The site on the citrate lyase acyl carrier protein posed a problem of mixed chemistry. It ran from exposed β-strands across a loop to a helix, with charged and polar side chains scattered among small greasy patches, and a binder had to cover it without stranding polar groups away from water. The binder here was an antibody Fv, with each chain numbered sequentially.

Target: MKIQKKAHAGTLESGDVLVTVMPSDTLTIEIQSPVVRQFGDAIERSARDVLDAMNIRQGAIHLDDQGALDCTLRARLHTAISRALMEEDDTADPSGKDGNTVVMTE

Starting design: VH: EVQLQQSGPELVKPGASVKMSCKASGYDFTKYSMNWVKQSHGKSLEWIGRIYPNQLDDFYNQKFKGKATLTVDKSSRTAHMELRSLTSADSALYFCVRYGSSYSYFFAYWGQGTTVTVSS VL: DILLTQSPAILSVSPGERVSFSCRASQSINENLHWYQQRTNGSPRLVIKYADELESGIPSRFSGSGSGTDFTLSINSVESEDIADYYCQQSVTRLTTFGGGTKLEIK

A model of the two together, with the target as the first chain:
């Protein structure tokens, strides 16, 4: 699966992470964090776990971490990806529907 | 073994545009952003922006929006920067640079620089 | 934007002396500060990463310290090859910024 449009979730508040996702021909992860020296590998691994679970193979992912817990990071990334997989409402085109909508089951 | 080879010096007139290149080798060009840095006559350094090789993922310092345009050619592993509407303030040394790793945002690799001289 | 203030603008020392370069951030950046050396007609070269980690290939006379807002680059015995401009860079924000630089001269 691949990211269809730009979307985001989360905030820049302390203890949160702002996740932005956008379309890309490759899978890239960019991490900004005050603790990237100590936890950059762990943050990347958690992000890749979510992407793998959602079967995402293409997209540009930006994580602007403000000391988020792992569970917060995973939740924000899942939400941002879910938003980016949504198409605009096109209820008038049942035969031409591009079915890139994903049902989230986590 | 990472090498960034920049195009040669440019002498241009005010109001013109210039496009410079940065050819990368020694790494997977698609895994890292290409960044650009301006060094002015006072020797100050300013980050201009960066682009991932897929042109959908660029990001600019607000100061350079409308001045600089970043592009890439994946087949030739070459990044480009175009500067438009040149003035004497744009006369500077311009570097392409790459981060140390995908989330280690120190600049480990620098091109040799491209000098732009805007002269009436 | 995070402003990095380097002081002094010029350090003038004799060979063999210890020197210290100062970089002050306008807000806390933890240890996300990096130091570069630029010799005349050269490209900047990474010297210290993450405030205190010496880059491979850099002489052990170089060291870095600091956290939060106040950072120091030190050379414990200056050599003539150390004549250069020195810059700090923060990497906490997407808009990465540099200090104004400090020129090292040998007297």
């Amino acid at each position: 699966m691949k990211i269809q449009k730009k979307a985001h979730a989360g905030t820049l508040e302390s203890g949160d992470v702002l996740v932005t996702v956008m379309p890309s021909d490759t899978l890239t992860i960019e991490i900004q964090s005050p603790v990237v020296r100590q936890f950059g590998d762990a943050i990347e691994r958690s992000a890749r776990d979510v992407l793998d679970a959602m079967n995402i193979r293409q997209g540009a992912i930006h994580l602007d971490d403000q000391g988020a817990l792992d569970c917060t990071l995973r939740a924000r990334l899942h939400t941002a990806i879910s938003r980016a997989l949504m198409e605009e409402d096109d209820t008038a085109d049942p035969s031409g529907k591009d079915g890139n909508t994903v049902v989230m089951t986590e | 073994e990472v090498q960034l080879q920049q195009s040669g010096p440019e002498l241009v007139k005010p109001g013109a545009s210039v496009k410079m290149s940065c050819k990368a080798s020694g790494y997977d060009f698609t895994k890292y952003s290409m960044n650009w840095v301006k060094q002015s006559h006072g020797k100050s350094l300013e980050w201009i922006g960066r682009i991932y090789p897929n042109q959908l993922d660029d990001f600019y310092n607000q100061k350079f929006k409308g001045k600089a345009t970043l592009t890439v050619d994946k087949s030739s592993r070459t990044a480009h920067m175009e500067l438009r509407s040149l003035t004497s303030a744009d006369s500077a040394l311009y570097f392409c640079v790459r981060y140390g790793s995908s989330y280690s945002y120190f600049f480990a690799y620098w091109g040799q620089g491209t000098t732009v001289t805007v002269s009436s | 934007d995070i402003l990095l203030t380097q002081s002094p603008a010029i350090l003038s020392v004799s060979p063999g002396e210890r020197v210290s370069f100062s970089c002050r951030a306008s807000q806390s950046i933890n240890e996300n500060l990096h130091w570069y050396q630029q010799r005349t007609n050269g490209s900047p070269r990474l010297v210290i990463k993450y405030a205190d980690e010496l880059e491979s290939g850099i002489p052990s006379r170089f060291s870095g310290s600091g956290s939060g807002t106040d950072f120091t680059l030190s050379i414990n015995s200056v050599e003539s090859e150390d004549i250069a401009d020195y810059y700090c860079q923060q990497s906490v924000t997407r808009l990465t910024t540099f200090g104004g630089g400090t020129k090292l001269e040998i007297k």

All structures and binding outcomes below were computed, and none was measured.

The starting design served as the first lead. The first variant tried heavy-chain D57I and Y103I. Asp57 had rested on the target's Met22 and Ala60, while Tyr103 lay against Ile31, Val36 and Gly40 and hydrogen-bonded to Asp41 and Glu44. Binding dropped, according to the model, and no reliable pose emerged. Isoleucine lacks both the reach and the hydroxyl of tyrosine, a plausible cost, though either mutation could have been responsible.

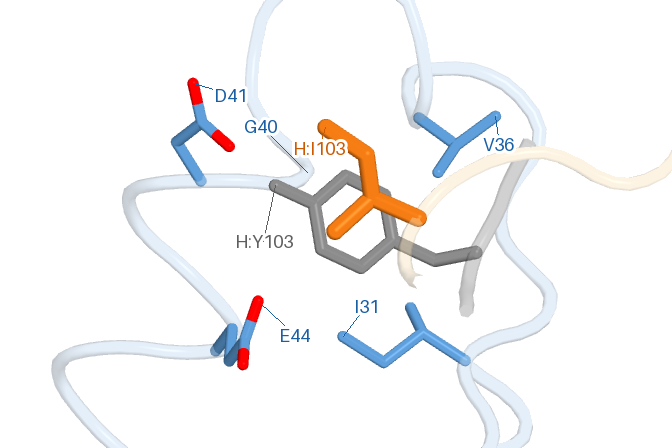
Heavy-chain Y103I, overlaid on the earlier pose near Ile31, Val36, Asp41 and Glu44, with the old side chain gray, the new one orange and target residues blue. Dashes in these pictures mark polar contacts in a single prediction; the text follows the consensus of the predictions, so the two can differ.

Light-chain R94F removed an arginine that paired with the target's Glu30 and leaned on His62. This variant was predicted to underperform the current lead badly. It could not be placed with confidence, but taking a counterion away from Glu30 with nothing to compensate was the likely trouble.

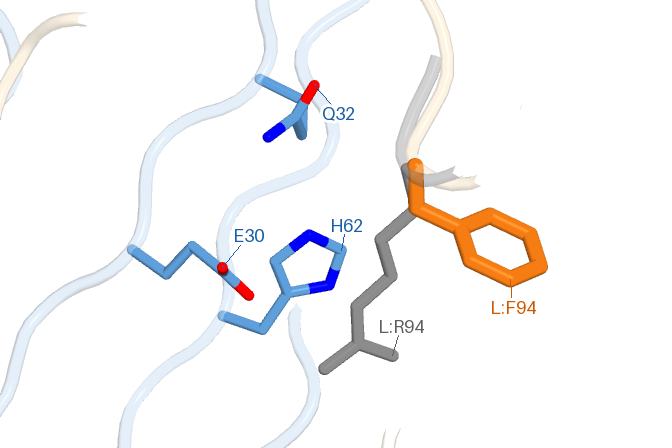
Light-chain R94F, overlaid on the earlier pose beside the target's Glu30, Gln32 and His62.

Light-chain N30L replaced an asparagine that hydrogen-bonded to the backbone of the target's Pro34. The variant was expected to associate less readily, and it too was set aside. Its pose was uncertain, although leucine's side chain could not have supplied that bond.

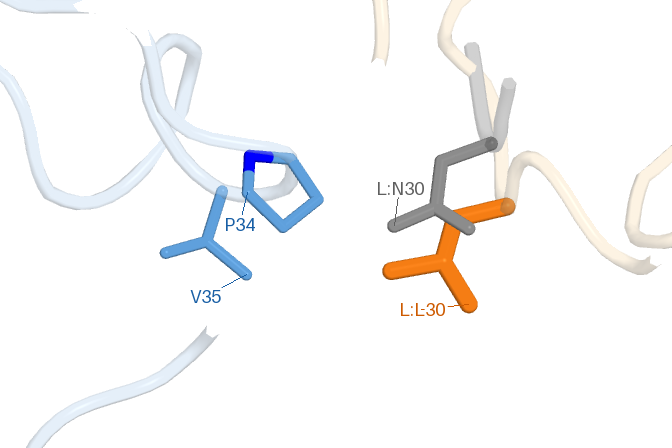
Light-chain N30L beside the target's Pro34 and Val35.

Next came heavy-chain N54S, Q55A and Y105K together with light-chain R94F. Asn54 had hydrogen-bonded to the target's Ser24 and Thr26, Gln55 had no steady partner, Tyr105 lay along Glu30, Ile31 and Gln32, and Arg94 paired with Glu30. Predicted affinity improved greatly, making this the current lead.

Lys105 formed a salt bridge with Glu30, kept tyrosine's bond to the Ile31 backbone and added one to Gln32. Ser54 held Ser24, Ala55 stayed clear, and Phe94 only grazed the surface. Lysine may have taken over the arginine's job, which would explain why R94F was now tolerated, but no single mutation could claim the gain.

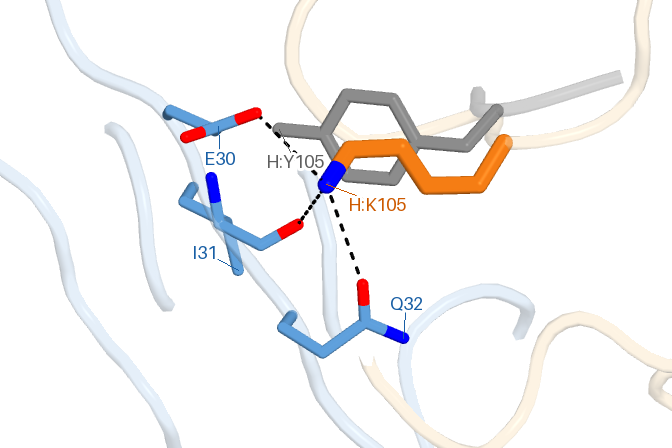
Heavy-chain Y105K with the target's Glu30, Ile31 and Gln32.

Heavy-chain S54H and D57I altered the serine bonded to the target's Ser24 and the aspartate that now touched Met22 and hydrogen-bonded to His62. With both in place, computed binding fell sharply and the pair was dropped. No dependable pose was found. Histidine may have crowded the loop, or isoleucine may have left a polar partner unsatisfied.

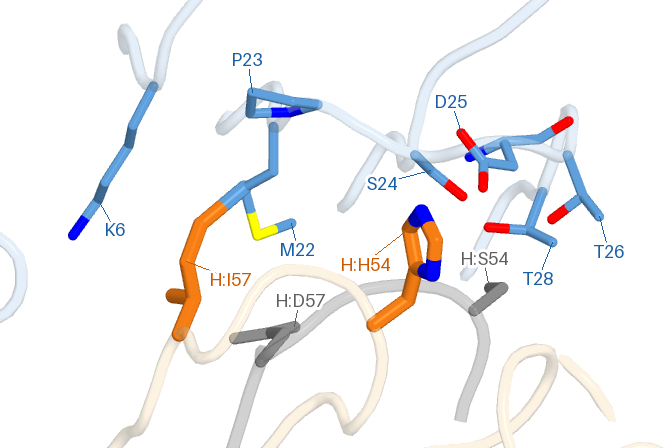
Heavy-chain S54H and D57I near the target's Lys6, Met22, Ser24 and Thr26.

Light-chain V92F and F94I followed. Val92 had rested on the target's Pro34 with its backbone bonded to Gln32, and Phe94 had brushed Glu30 and Gln32. Against the current lead this variant was a predicted win, and it was carried forward. Phe92 kept valine's contacts, Ile94 scarcely reached Gln32, and light-chain Asn32 lost its bond to the Pro34 backbone. Aromatic rings stack well on proline, but the contacts themselves did not explain the gain.

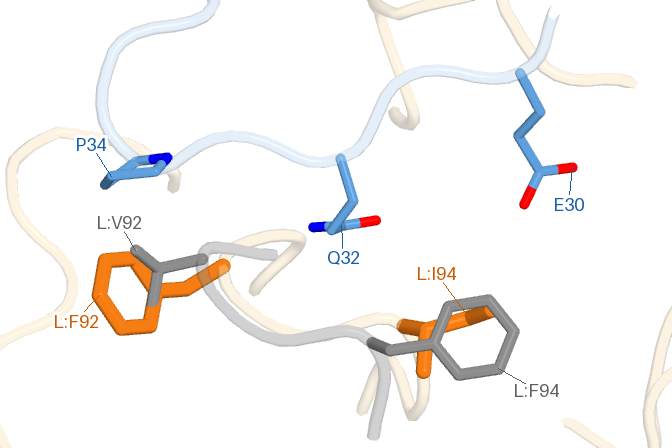
Light-chain V92F and F94I near the target's Glu30, Gln32 and Pro34.

The next variant tried heavy-chain Y52L, where tyrosine had covered the target's Thr28 and Glu30 and hydrogen-bonded to the latter. Modelled binding dropped, so the lead stood. Leucine settled on His62 instead. Heavy-chain Ser33 picked up Glu30, but heavy-chain Arg50 lost its salt bridge to that residue and Lys105 no longer lay against it. The disturbed network probably mattered more than leucine itself.

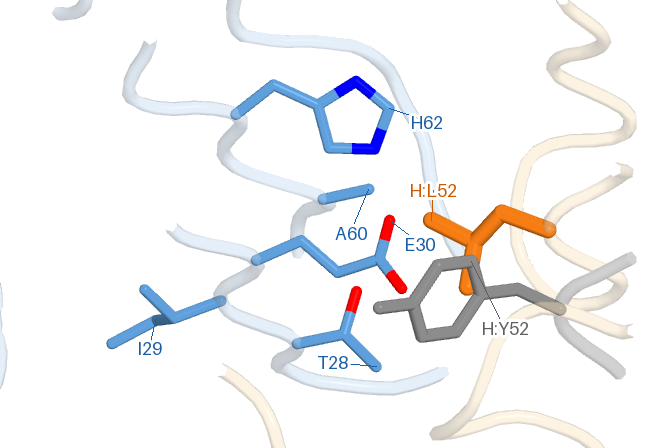
Heavy-chain Y52L among the target's Thr28, Glu30 and His62.

Heavy-chain S104N changed a residue with no lasting target contact. The variant was predicted to perform much like the current lead and was not kept. Asparagine found no partner either, although light-chain Asn32 regained its bond to the target's Pro34.

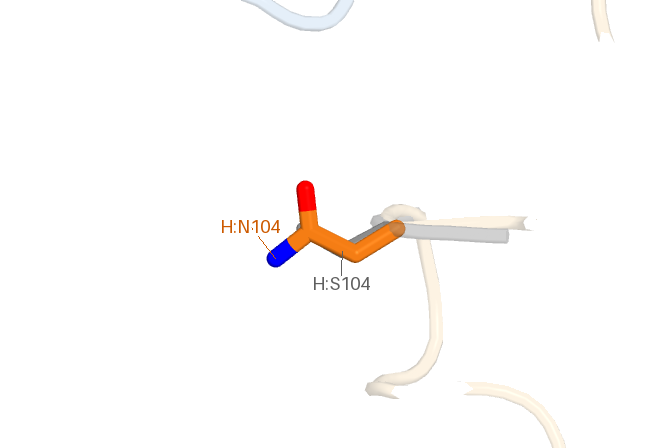
Heavy-chain S104N, with no target residue close enough to draw.

Heavy-chain Y52F was then combined with light-chain N30W, Y50F and S91G. Tyr52 had engaged the target's Thr28 and Glu30, Asn30 the Pro34 backbone, Tyr50 Val36 and Arg37, and Ser91, through its backbone, Gln32. The variant was expected to associate far less readily and was discarded. Phe50 and Gly91 preserved their contacts, Trp30 lay on Pro34 and Val35, and Phe52 sat on Glu30 and His62 with no hydroxyl to offer. Heavy-chain Lys105 lost its bonds to Ile31 and Gln32, suggesting a loosened grip on the strand, though the responsible mutation was unclear.

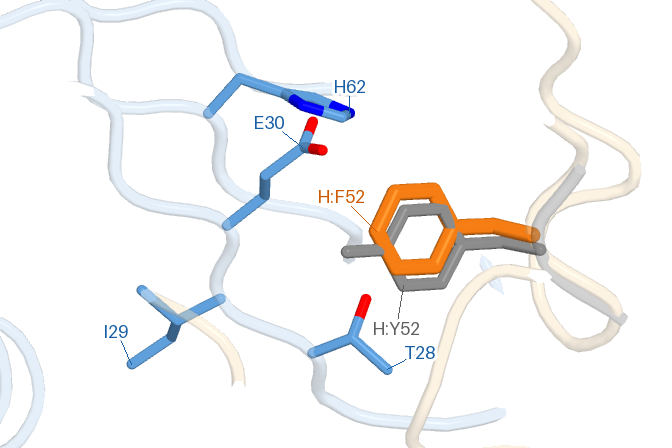
Heavy-chain Y52F near the target's Thr28, Glu30 and His62.

Heavy-chain Y52H replaced the same tyrosine, alongside light-chain E31D at a glutamate that touched the target's Arg37 and hydrogen-bonded to Gln38. Predicted affinity weakened greatly, leaving the lead unchanged. Asp31 gained a salt bridge to Arg37 but gave up Gln38, and His52 touched only Thr28. Heavy-chain Arg50 again parted from Glu30, a loss the new ion pair apparently could not offset.

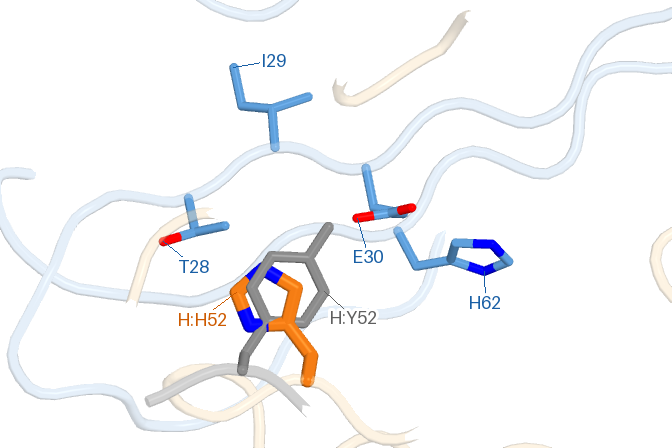
Heavy-chain Y52H beside the target's Thr28, Glu30 and His62.

Light-chain I94Q changed a side chain that only skimmed the target's Gln32. With glutamine in place, computed binding fell steeply and isoleucine was retained. Gln94 lay against Gln32 and hydrogen-bonded to Asp64, but the heavy chain lost its Arg50 bridge to Glu30, its Tyr52 contact with Thr28 and its Asp57 bond to His62. Reaching Asp64 seemed to come at the price of shifting the heavy chain.

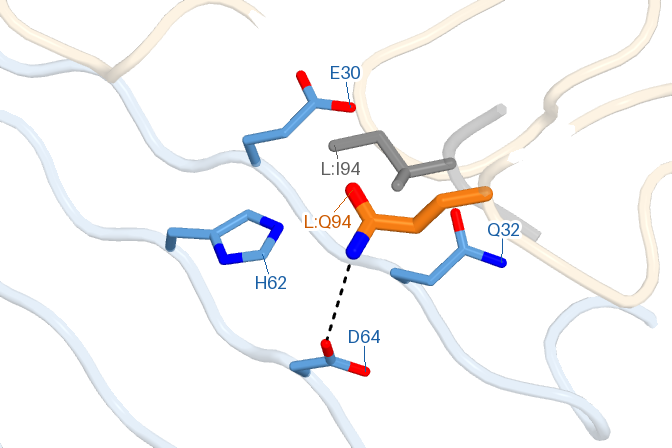
Light-chain I94Q with the target's Glu30, Gln32, His62 and Asp64.

Heavy-chain T30D and S102M came with light-chain D52G and F92Y. Thr30 had touched the target's Thr26, Ser102 had paired backbone to backbone with Ile31 and bonded to Glu44, Asp52 had bridged to Arg37, and Phe92 had covered Pro34. Against the current lead this was a heavy predicted loss, and none of it was kept. Asp30 added a backbone bond to Thr26 and Tyr92 behaved like phenylalanine, but Met102 made only glancing contacts and Gly52 none. Losing both the strand pairing and much of the hold on Arg37 was the likely cause.

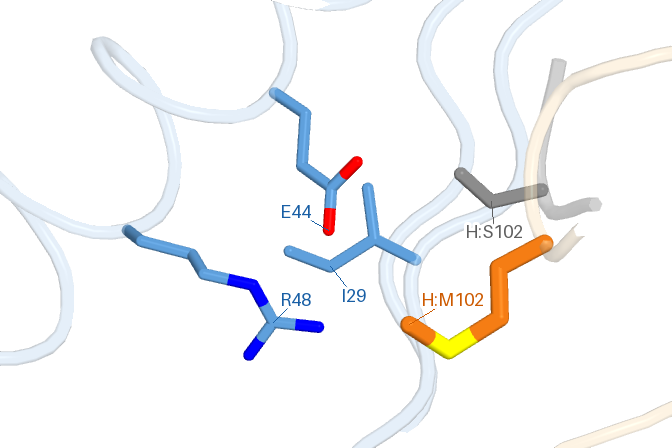
Heavy-chain S102M near the target's Ile29, Glu44 and Arg48, with the old binder overlaid on the new pose.

Another variant tried heavy-chain K31D and Y52L with light-chain I94F. Lys31 had just brushed the target's Thr28, Tyr52 had engaged Thr28 and Glu30, and Ile94 had skimmed Gln32. Modelled binding rose, and this became the current lead.

Asp31 remained peripheral, Leu52 sat on Thr28, and Phe94 lay across Gln32 and His62. In the heavy chain, Ser33 bonded to Glu30 and Ser54 to Thr28. Lys105 gave up its salt bridge to Glu30, but Arg50 kept its own. Perhaps phenylalanine's occupying His62 helped leucine stay on Thr28, unlike with Y52L alone, though the contributions could not be separated.

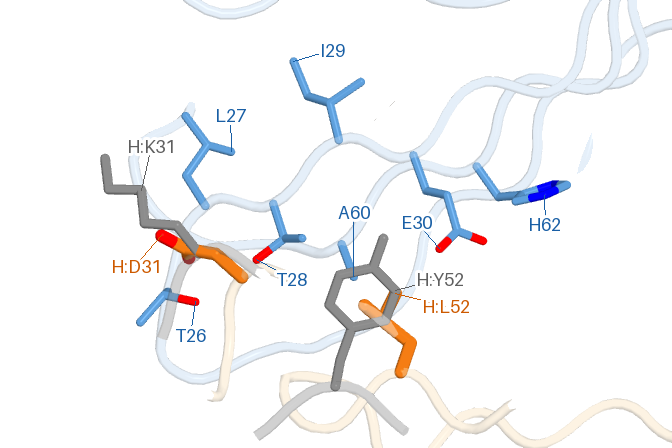
Heavy-chain Y52L and K31D near the target's Thr26, Thr28, Glu30 and His62.

Heavy-chain A55F and light-chain F92I changed an alanine now resting on the target's Met22 and the ring covering Pro34. The variant was predicted to underperform the current lead by a wide margin and was dropped. Phe55 spread onto Ala60 as well, while neighboring Ser54 lost its bond to Thr28, and Ile92 kept the same partners. Excess bulk at 55 or the missing ring at 92 could have been to blame.

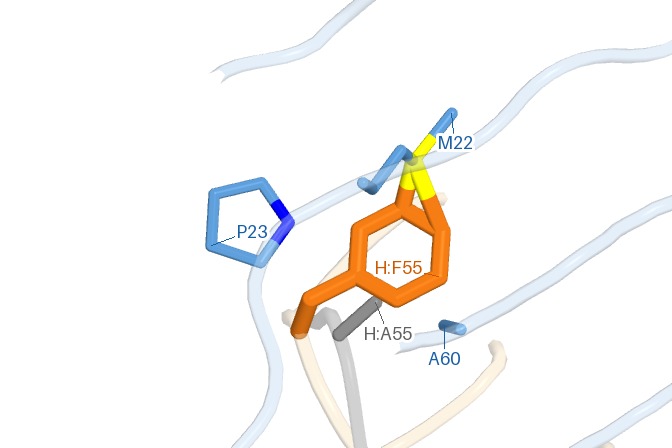
Heavy-chain A55F against the target's Met22, Pro23 and Ala60.

Heavy-chain A55S changed that same alanine, while light-chain F94K removed the ring lying on the target's Gln32 and His62. This variant was expected to associate less readily, so the lead held. Ser55 still touched Met22. Lys94 kept Gln32 but left His62 for a salt bridge with Asp64, and heavy-chain Lys105 lost its bond to the Ile31 backbone. As with glutamine, reaching Asp64 coincided with a loss elsewhere, although A55S may also have contributed.

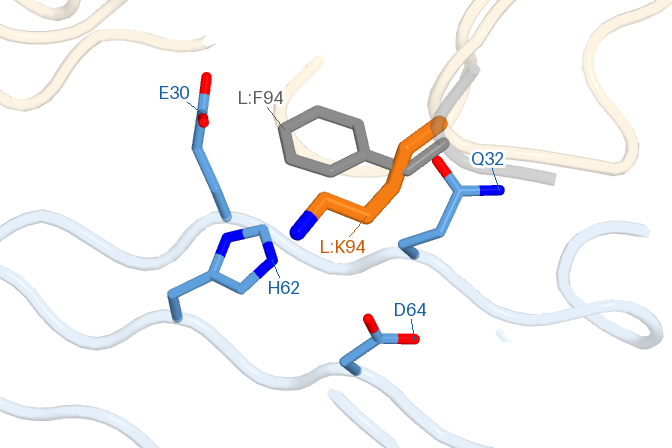
Light-chain F94K among the target's Glu30, Gln32, His62 and Asp64.

Heavy-chain S104N was revisited on the newer background, where serine still had no steady target partner. Predicted affinity improved, and the mutation was kept. Asparagine made no lasting contact either, so the interface offered no explanation, and an effect on the loop's own shape was only a guess.

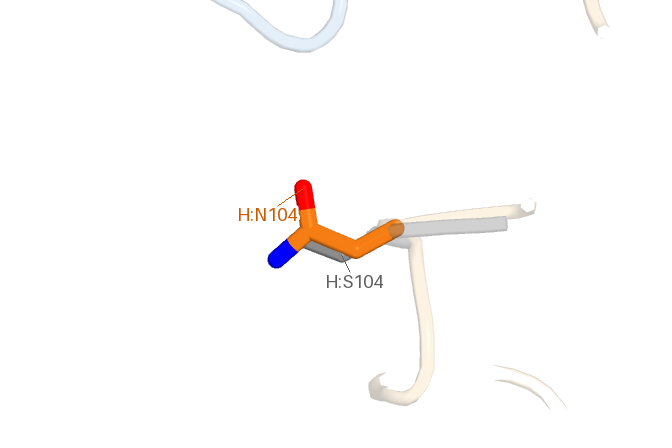
Heavy-chain S104N, too far from the target for any of its residues to be drawn.

That variant was the best of the run, predicted to bind far better than the start and with a confidently modelled interface. It carried heavy-chain K31D, Y52L, N54S, Q55A, S104N and Y105K, and light-chain V92F and R94F.

Final design: VH: EVQLQQSGPELVKPGASVKMSCKASGYDFTDYSMNWVKQSHGKSLEWIGRILPSALDDFYNQKFKGKATLTVDKSSRTAHMELRSLTSADSALYFCVRYGSSYNKFFAYWGQGTTVTVSS VL: DILLTQSPAILSVSPGERVSFSCRASQSINENLHWYQQRTNGSPRLVIKYADELESGIPSRFSGSGSGTDFTLSINSVESEDIADYYCQQSFTFLTTFGGGTKLEIK

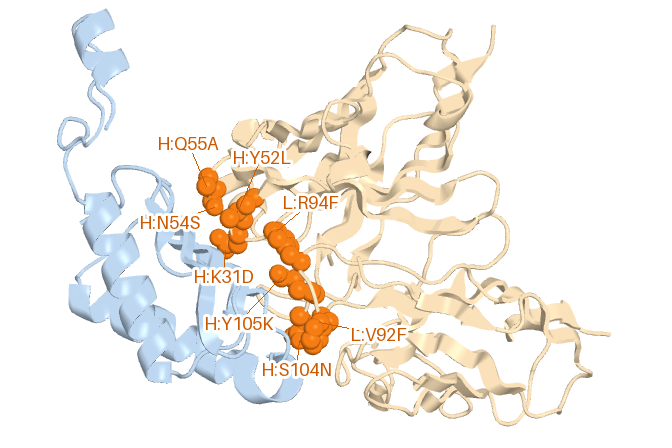
The final complex, with the target pale blue, the binder pale orange and the side chains that differ from the start as orange spheres.

The predictions favored a binder organized around the target's strand from Glu30 to Gln32. Glu30 wanted a positive partner and hydrogen-bond donors, supplied by heavy-chain Arg50 and Ser33 with Lys105 alongside, while heavy-chain Ser102 and Lys105 held the Ile31 backbone. On the helix, the models favored a tyrosine at heavy-chain 103 reaching Asp41, and acidic light-chain residues 31, 52 and 53 around Arg37. The best design also put light-chain aromatic rings on Pro34 and His62, from positions 92 and 94, heavy-chain Leu52 on Thr28, and small residues at heavy-chain 54 and 55, with Asp57 pairing with the target's Lys6.

The predictions argued against breaking the Arg50 salt bridge, loosening the bonds to the Ile31 backbone, or reaching for Asp64 with a long polar side chain at light-chain 94. A new contact was often a poor trade for an established one, and R94F, Y52L and S104N each fared differently as the residues around them changed.